Side-chain swaps in a minibinder against a Thermoprotei DNA polymerase beta domain protein

An aspartate on a short strand marked this site, placing a negative charge between a leucine-rich helix and a proline-rich loop. The target was a DNA polymerase beta domain protein region from Thermoprotei, and the binder was a helical miniprotein of 63 residues. All structures and binding changes described here came from computational prediction, and none was measured.

Target sequence: MRSLEEIKFYEIDLEKVVETLKKYFEKRSDVAVAVLFGSALRRRKVRDIDIAVHADWSLEELLEATAELEKELGTPVDIVPLPNAPPQVRLKALAEGLPITVKNHALYTELLKEAIGETRDMEAKLREERRAKDRRQRRGETAKT

Starting binder: MPPLRAYRAFRREFRFHARRFARARREGSADAPDLLRDLLEWLAEWRRQPGMPDFLRRFFVPD

Predicted starting complex, target first:
Amino acid sequence: MRSLEEIKFYEIDLEKVVETLKKYFEKRSDVAVAVLFGSALRRRKVRDIDIAVHADWSLEELLEATAELEKELGTPVDIVPLPNAPPQVRLKALAEGLPITVKNHALYTELLKEAIGETRDMEAKLREERRAKDRRQRRGETAKT
Amino acid sequence: MPPLRAYRAFRREFRFHARRFARARREGSADAPDLLRDLLEWLAEWRRQPGMPDFLRRFFVPD
Repeated sequence: MRSLEEIKFYEIDLEKVVETLKKYFEKRSDVAVAVLFGSALRRRKVRDIDIAVHADWSLEELLEATAELEKELGTPVDIVPLPNAPPQVRLKALAEGLPITVKNHALYTELLKEAIGETRDMEAKLREERRAKDRRQRRGETAKT
Repeated sequence: MPPLRAYRAFRREFRFHARRFARARREGSADAPDLLRDLLEWLAEWRRQPGMPDFLRRFFVPD
């Protein structure tokens, strides 16, 4: 069953959101990196608040943190664990996001370098796959004529 | 783009399961333990799919 929330938007105040997130993550010694990203940085009305984290969390701790932040913010929250996100999502969060907590700057830099390199590698593979598909398609079109 | 498309589908379904559980727990519903079990079972089934990207296969895998 799909959520009816697909058309629901929530008004946010970015300064209040950032203040709430900083207070929350300041208390969490188990969070090395937390970054606000996505539409909350550009828009007053959003479907949810996207937060990328590098944290030593169980699934239950992730679910609890999400629920706690949704209660404090009055808006749906989507916490994205960086180790379990594709490189394009990691790059978007780390390069374009607003750092909330960075307790290990060397780790932050390393994560960003990895996301850049892995994104370039994935894009190169996709270009190569498209070229191979186009070569097969051209041979097929010639055979039809 | 199949890995990004698979990730987006995974996140949509994960949020559905997670929010059902969170709501039941917040409301004190007797259903909350069953909903957590459903989420864990769904996660295990999702990870077994052939061609699943590695970053999704490792999503909260117990040691």

Each design was made from, and compared with, the best one so far, called the template. Every swap was in the binder.

Design 1. Swapping tyrosine 7 to aspartate and phenylalanine 55 to tyrosine gave a binder predicted to bind more weakly. In the first helix, Tyr7 had covered target Ala85, Pro86 and Val89, whereas Asp7 reached only Pro86. Binder Arg11 also lost its bonds to target Asp78 and Ile79. Tyr55, in the third helix, kept its predecessor's contacts, so a charge replacing a ring on a nonpolar patch was the likelier cause.

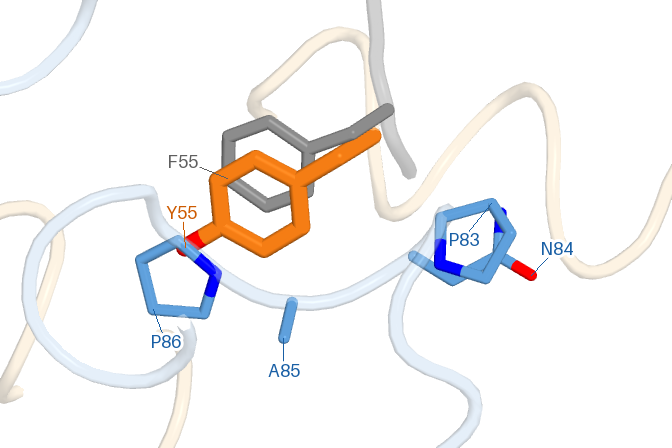
Phenylalanine 55 to tyrosine beside target Pro83, Asn84, Ala85 and Pro86, with the old side chain gray, the new one orange and target residues blue. Throughout, dashed lines are the polar contacts of just the one model drawn; only those that persist from model to model count as bonds in the text.

Design 2. With aspartate 54 to alanine, predicted binding was essentially unchanged. Neither side chain at this third-helix position made lasting contact with the target.

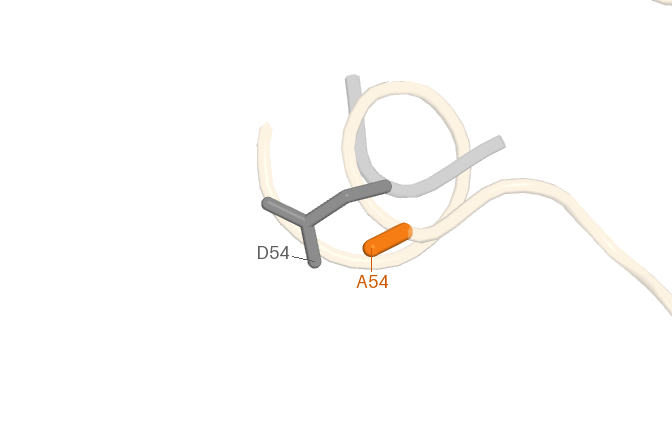
Aspartate 54 to alanine, with no target residue near enough to draw.

Design 3. Methionine 1 to leucine also left predicted binding about level. Both versions of the binder's N-terminal residue stayed clear of the interface.

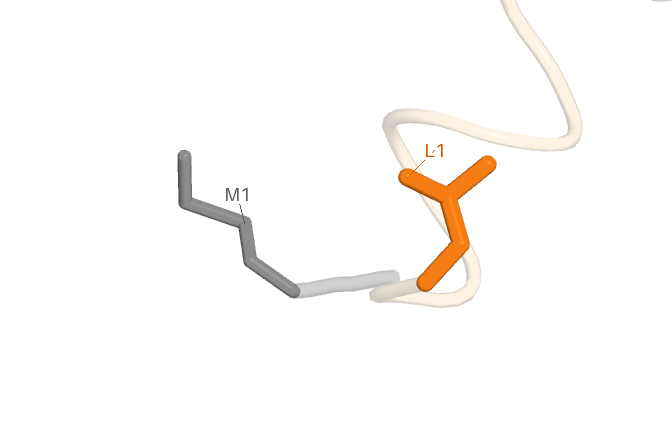
Methionine 1 to leucine, with the old binder overlaid on the new pose and no target residue nearby.

Design 4. Arginine 11 to lysine, with phenylalanine 59 to tyrosine, was predicted to bind about as well as the template. Lysine, also long and positive, preserved the salt bridge to target Asp78 and the hydrogen bond to the Ile79 backbone. In the binder's closing loop, Tyr59 still lay against target Pro81 and Asn84.

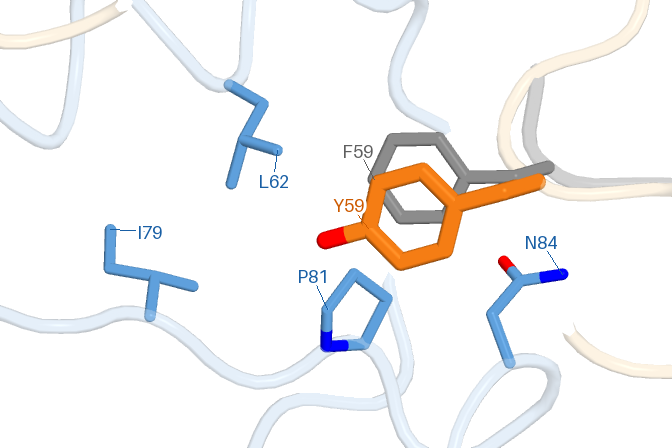
Phenylalanine 59 to tyrosine near target Leu62, Ile79, Pro81 and Asn84.

Design 5. After tyrosine 7 to alanine, the binder was predicted to bind far more weakly. Its placement was too uncertain for contacts to be read. A methyl group presumably could not replace the ring over target Ala85, Pro86 and Val89.

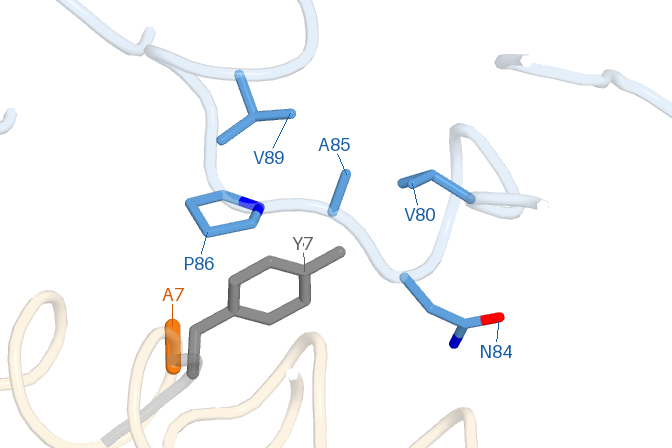
Tyrosine 7 to alanine near target Val80, Ala85, Pro86 and Val89.

Design 6. Isoleucine was tried in the first helix, and this swap, phenylalanine 14 to isoleucine, was predicted to weaken binding. The ring had rested on target Leu59 and Leu62, but the shorter, branched side chain only grazed Leu59. Contacts shifted elsewhere too, and nonpolar character without reach seemed insufficient.

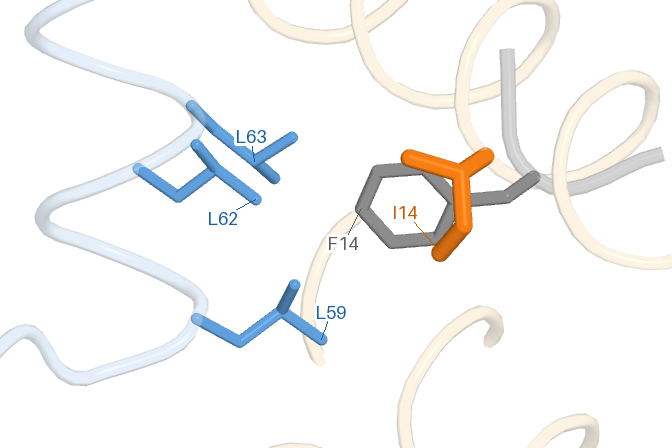
Phenylalanine 14 to isoleucine beside target Leu59, Leu62 and Leu63.

Design 7. Phenylalanine 55 to leucine and phenylalanine 59 to tyrosine together made little predicted difference. Leu55 left the target's Asn84–Pro86 stretch for Met122, and Tyr59 touched only Asn84. New contacts from binder Pro62 to target Trp57, Ser58 and Leu62 may have offset the losses.

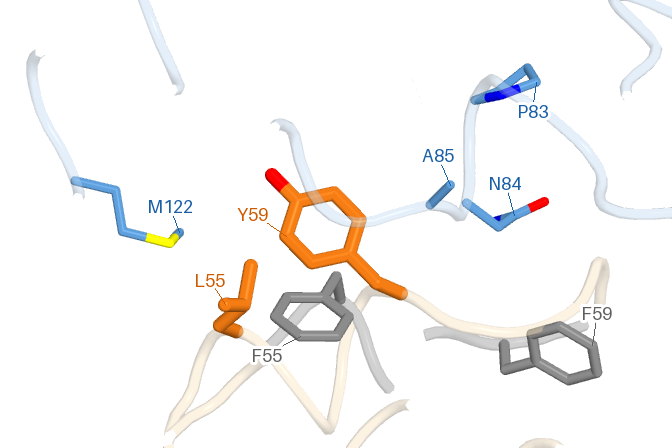
Phenylalanine 55 to leucine and phenylalanine 59 to tyrosine near target Pro83, Asn84, Ala85 and Met122, with the old binder overlaid on the new pose.

Design 8. The pair tyrosine 7 to phenylalanine and alanine 22 to arginine was predicted to bind more tightly and became the template. Without the hydroxyl, Phe7 kept the old contacts and added target Val80, which binder Arg11 now touched too. Farther along the first helix, Ala22 had been idle, but Arg22 stretched across target Thr66 and Ala67 and took over the Glu70 salt bridge from binder Arg19. Either swap, or both, could have supplied the gain.

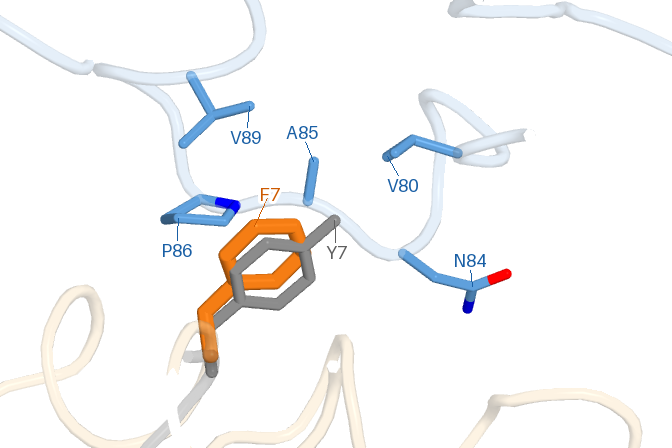
Tyrosine 7 to phenylalanine among target Val80, Asn84, Ala85, Pro86 and Val89.

Design 9. Phenylalanine 60 to leucine, in the closing loop, was predicted to tighten binding and was carried forward. Leucine gave up target Ser58 but retained Leu59, Leu62 and Pro81, and a backbone hydrogen bond with Asn84 appeared. The smaller side chain may have let the loop settle while still filling the nonpolar hollow.

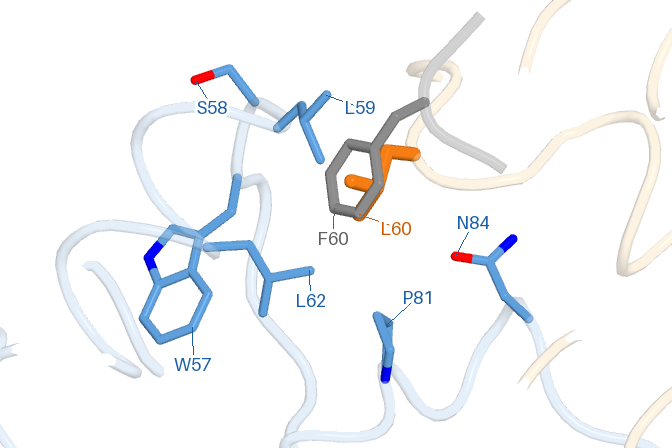
Phenylalanine 60 to leucine among target Ser58, Leu59, Leu62, Pro81 and Asn84.

Design 10. Combining tryptophan 46 to phenylalanine with phenylalanine 59 to tyrosine left predicted binding much as it was. Position 46, in the second helix, had no persistent partner on the target, and Tyr59 kept target Pro81 and Asn84.

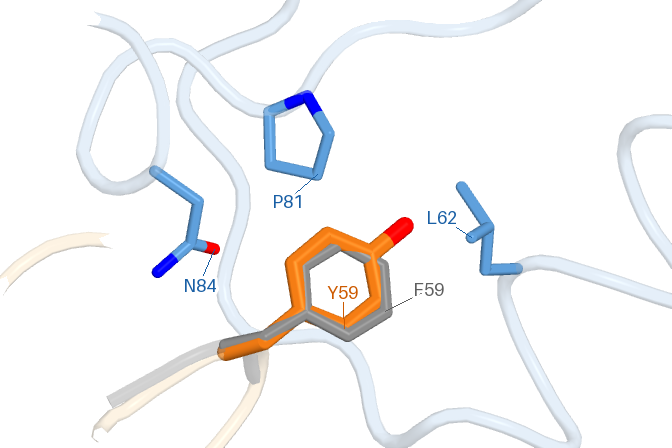
Phenylalanine 59 to tyrosine near target Leu62, Pro81 and Asn84.

Design 11. On its own, phenylalanine 59 to tyrosine was predicted to bind more weakly. The ring still met target Pro81 and Asn84, although binder Arg11 slipped off target Val80. The contacts did not explain why this swap cost something alone but not in the earlier pairs.

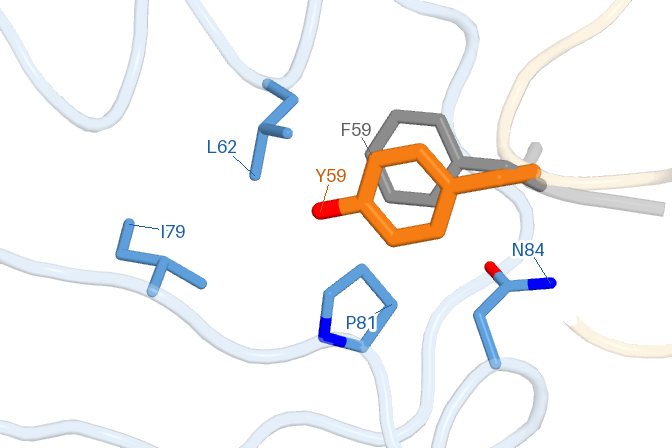
Phenylalanine 59 to tyrosine beside target Leu62, Ile79, Pro81 and Asn84.

Design 12. With phenylalanine 7 to methionine and arginine 11 to histidine, the binder was predicted to bind far more weakly. The pose moved, and Met7 merely brushed target Pro86 and Pro87. His11, short and mostly uncharged, lay against target Val80, Pro86 and Val89, without the bonds to Asp78 and Ile79. Two neighboring anchors had apparently gone at once, and their shares could not be separated.

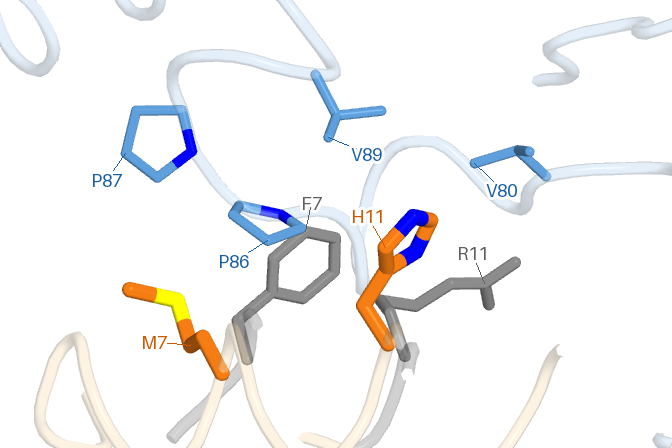
Phenylalanine 7 to methionine and arginine 11 to histidine near target Val80, Pro86, Pro87 and Val89, with the old binder overlaid on the new pose.

Design 13. Weaker binding was predicted for arginine 58 to histidine with phenylalanine 59 to leucine. His58, in the third helix, kept the backbone hydrogen bond with target Asn84, but Leu59 lost target Pro81. Binder Phe7 and Arg11 also left target Val80, and binder Phe55 lost its hydrogen bond to Asn84. The smaller side chain at 59 may have loosened this cluster, though it was not tested alone.

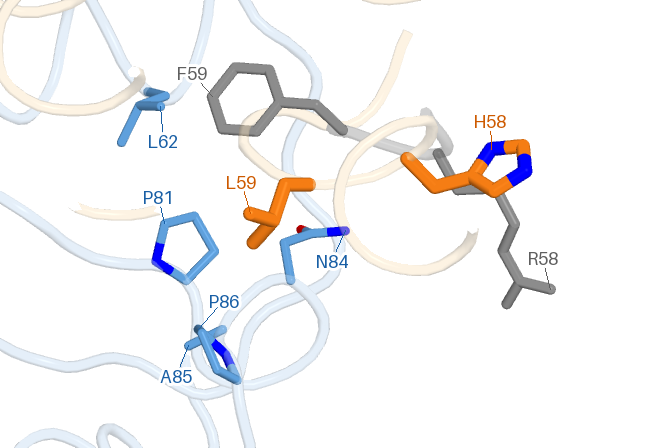
Arginine 58 to histidine and phenylalanine 59 to leucine near target Leu62, Pro81, Asn84, Ala85 and Pro86.

Design 14. A binder carrying phenylalanine 7 to tryptophan and leucine 60 to tyrosine was predicted to bind more weakly. Trp7 held the same patch and added a hydrogen bond to the target's Asn84 backbone. Tyr60 regained target Ser58 but lost the backbone bond with Asn84, resembling the earlier Phe60. That suggested a ring suited position 60 less well, without clearing tryptophan of blame.

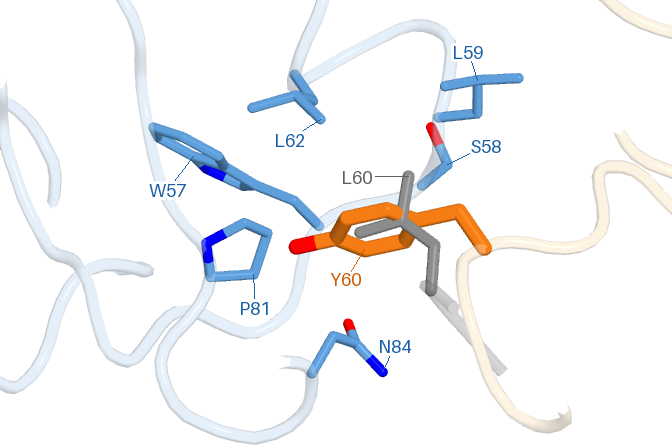
Leucine 60 to tyrosine among target Ser58, Leu59, Leu62, Pro81 and Asn84.

Design 15. Phenylalanine 14 to tyrosine plus phenylalanine 59 to tyrosine lowered the predicted binding strength. Tyr14 stayed on target Leu59 and Leu62. Tyr59 hydrogen-bonded to the target's Pro81 backbone and added Pro83 and Ala85, but binder Phe55 lost its bond to target Asn84 and binder Leu60 left target Leu59. The new bond seemed to come at its neighbors' expense.

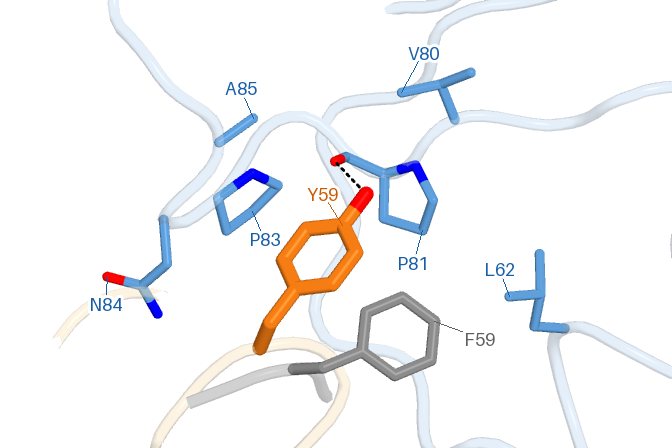
Phenylalanine 59 to tyrosine near target Pro81, Pro83, Asn84 and Ala85.

Design 16. When phenylalanine 14 to tyrosine was paired with arginine 15 to lysine, predicted binding held roughly steady. Tyr14 kept target Leu59 but lost Leu62. Its neighbor Lys15 retained the salt bridge to target Asp78 and added one to Asp48, so a gain and a loss may have cancelled.

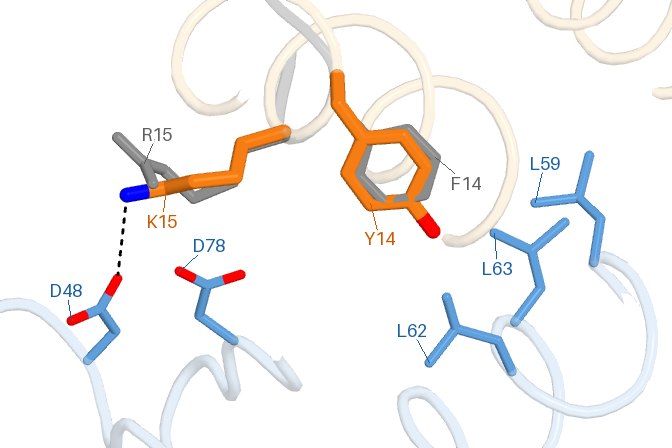
Phenylalanine 14 to tyrosine and arginine 15 to lysine near target Asp48, Leu59, Leu62, Leu63 and Asp78.

Design 17. Arginine 15 to lysine with aspartate 63 to glutamine was predicted to bind about as tightly as the template. Lys15 again bridged target Asp48 and Asp78, while the binder's C-terminal residue stayed unengaged in either form. The added salt bridge brought no evident benefit.

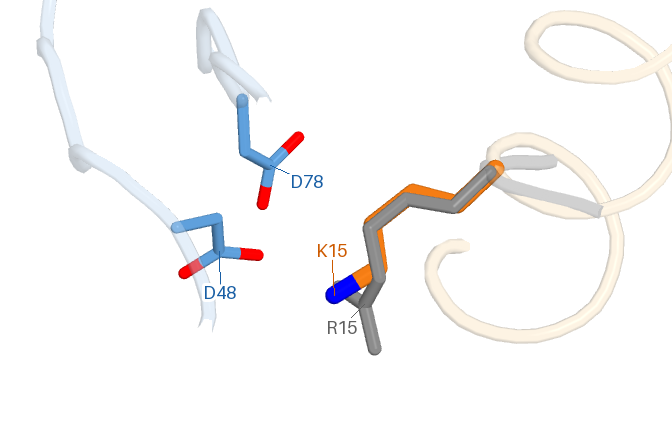
Arginine 15 to lysine beside target Asp48 and Asp78.

The best binder was design 9, which carried tyrosine 7 to phenylalanine, alanine 22 to arginine and phenylalanine 60 to leucine. It was predicted to bind far more tightly than the start, with a confidently modelled interface.

Final binder: MPPLRAFRAFRREFRFHARRFRRARREGSADAPDLLRDLLEWLAEWRRQPGMPDFLRRFLVPD

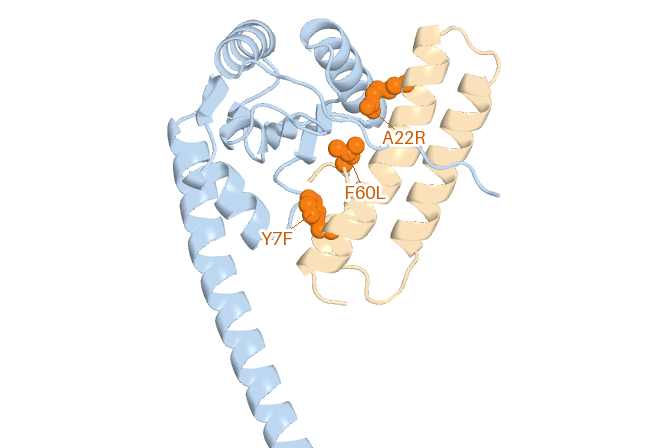
The final complex, with the target pale blue, the binder pale orange and side chains that differ from the start as orange spheres.

The predictions favored a first helix that combined rings with long positive side chains. Phe7 covered target Val80, Ala85, Pro86 and Val89, and Phe14 covered target Leu59 and Leu62. Arginine or lysine at binder positions 11 and 15 matched target Asp78, and Arg22, introduced together with Phe7, reached target Glu70. Toward the binder's C-terminus, they favored phenylalanine at 59 against target Pro81 and compact, nonpolar leucine at 60, with backbone hydrogen bonds to target Asn84 from positions 55, 58 and 60.

The predictions argued against small or acidic residues at binder position 7, isoleucine at 14, a ring at 60, and giving up the ring at 7 together with the charge at 11. Tyrosine at 59 never improved a design, and extra polar bonds alone did not ensure tighter predicted binding.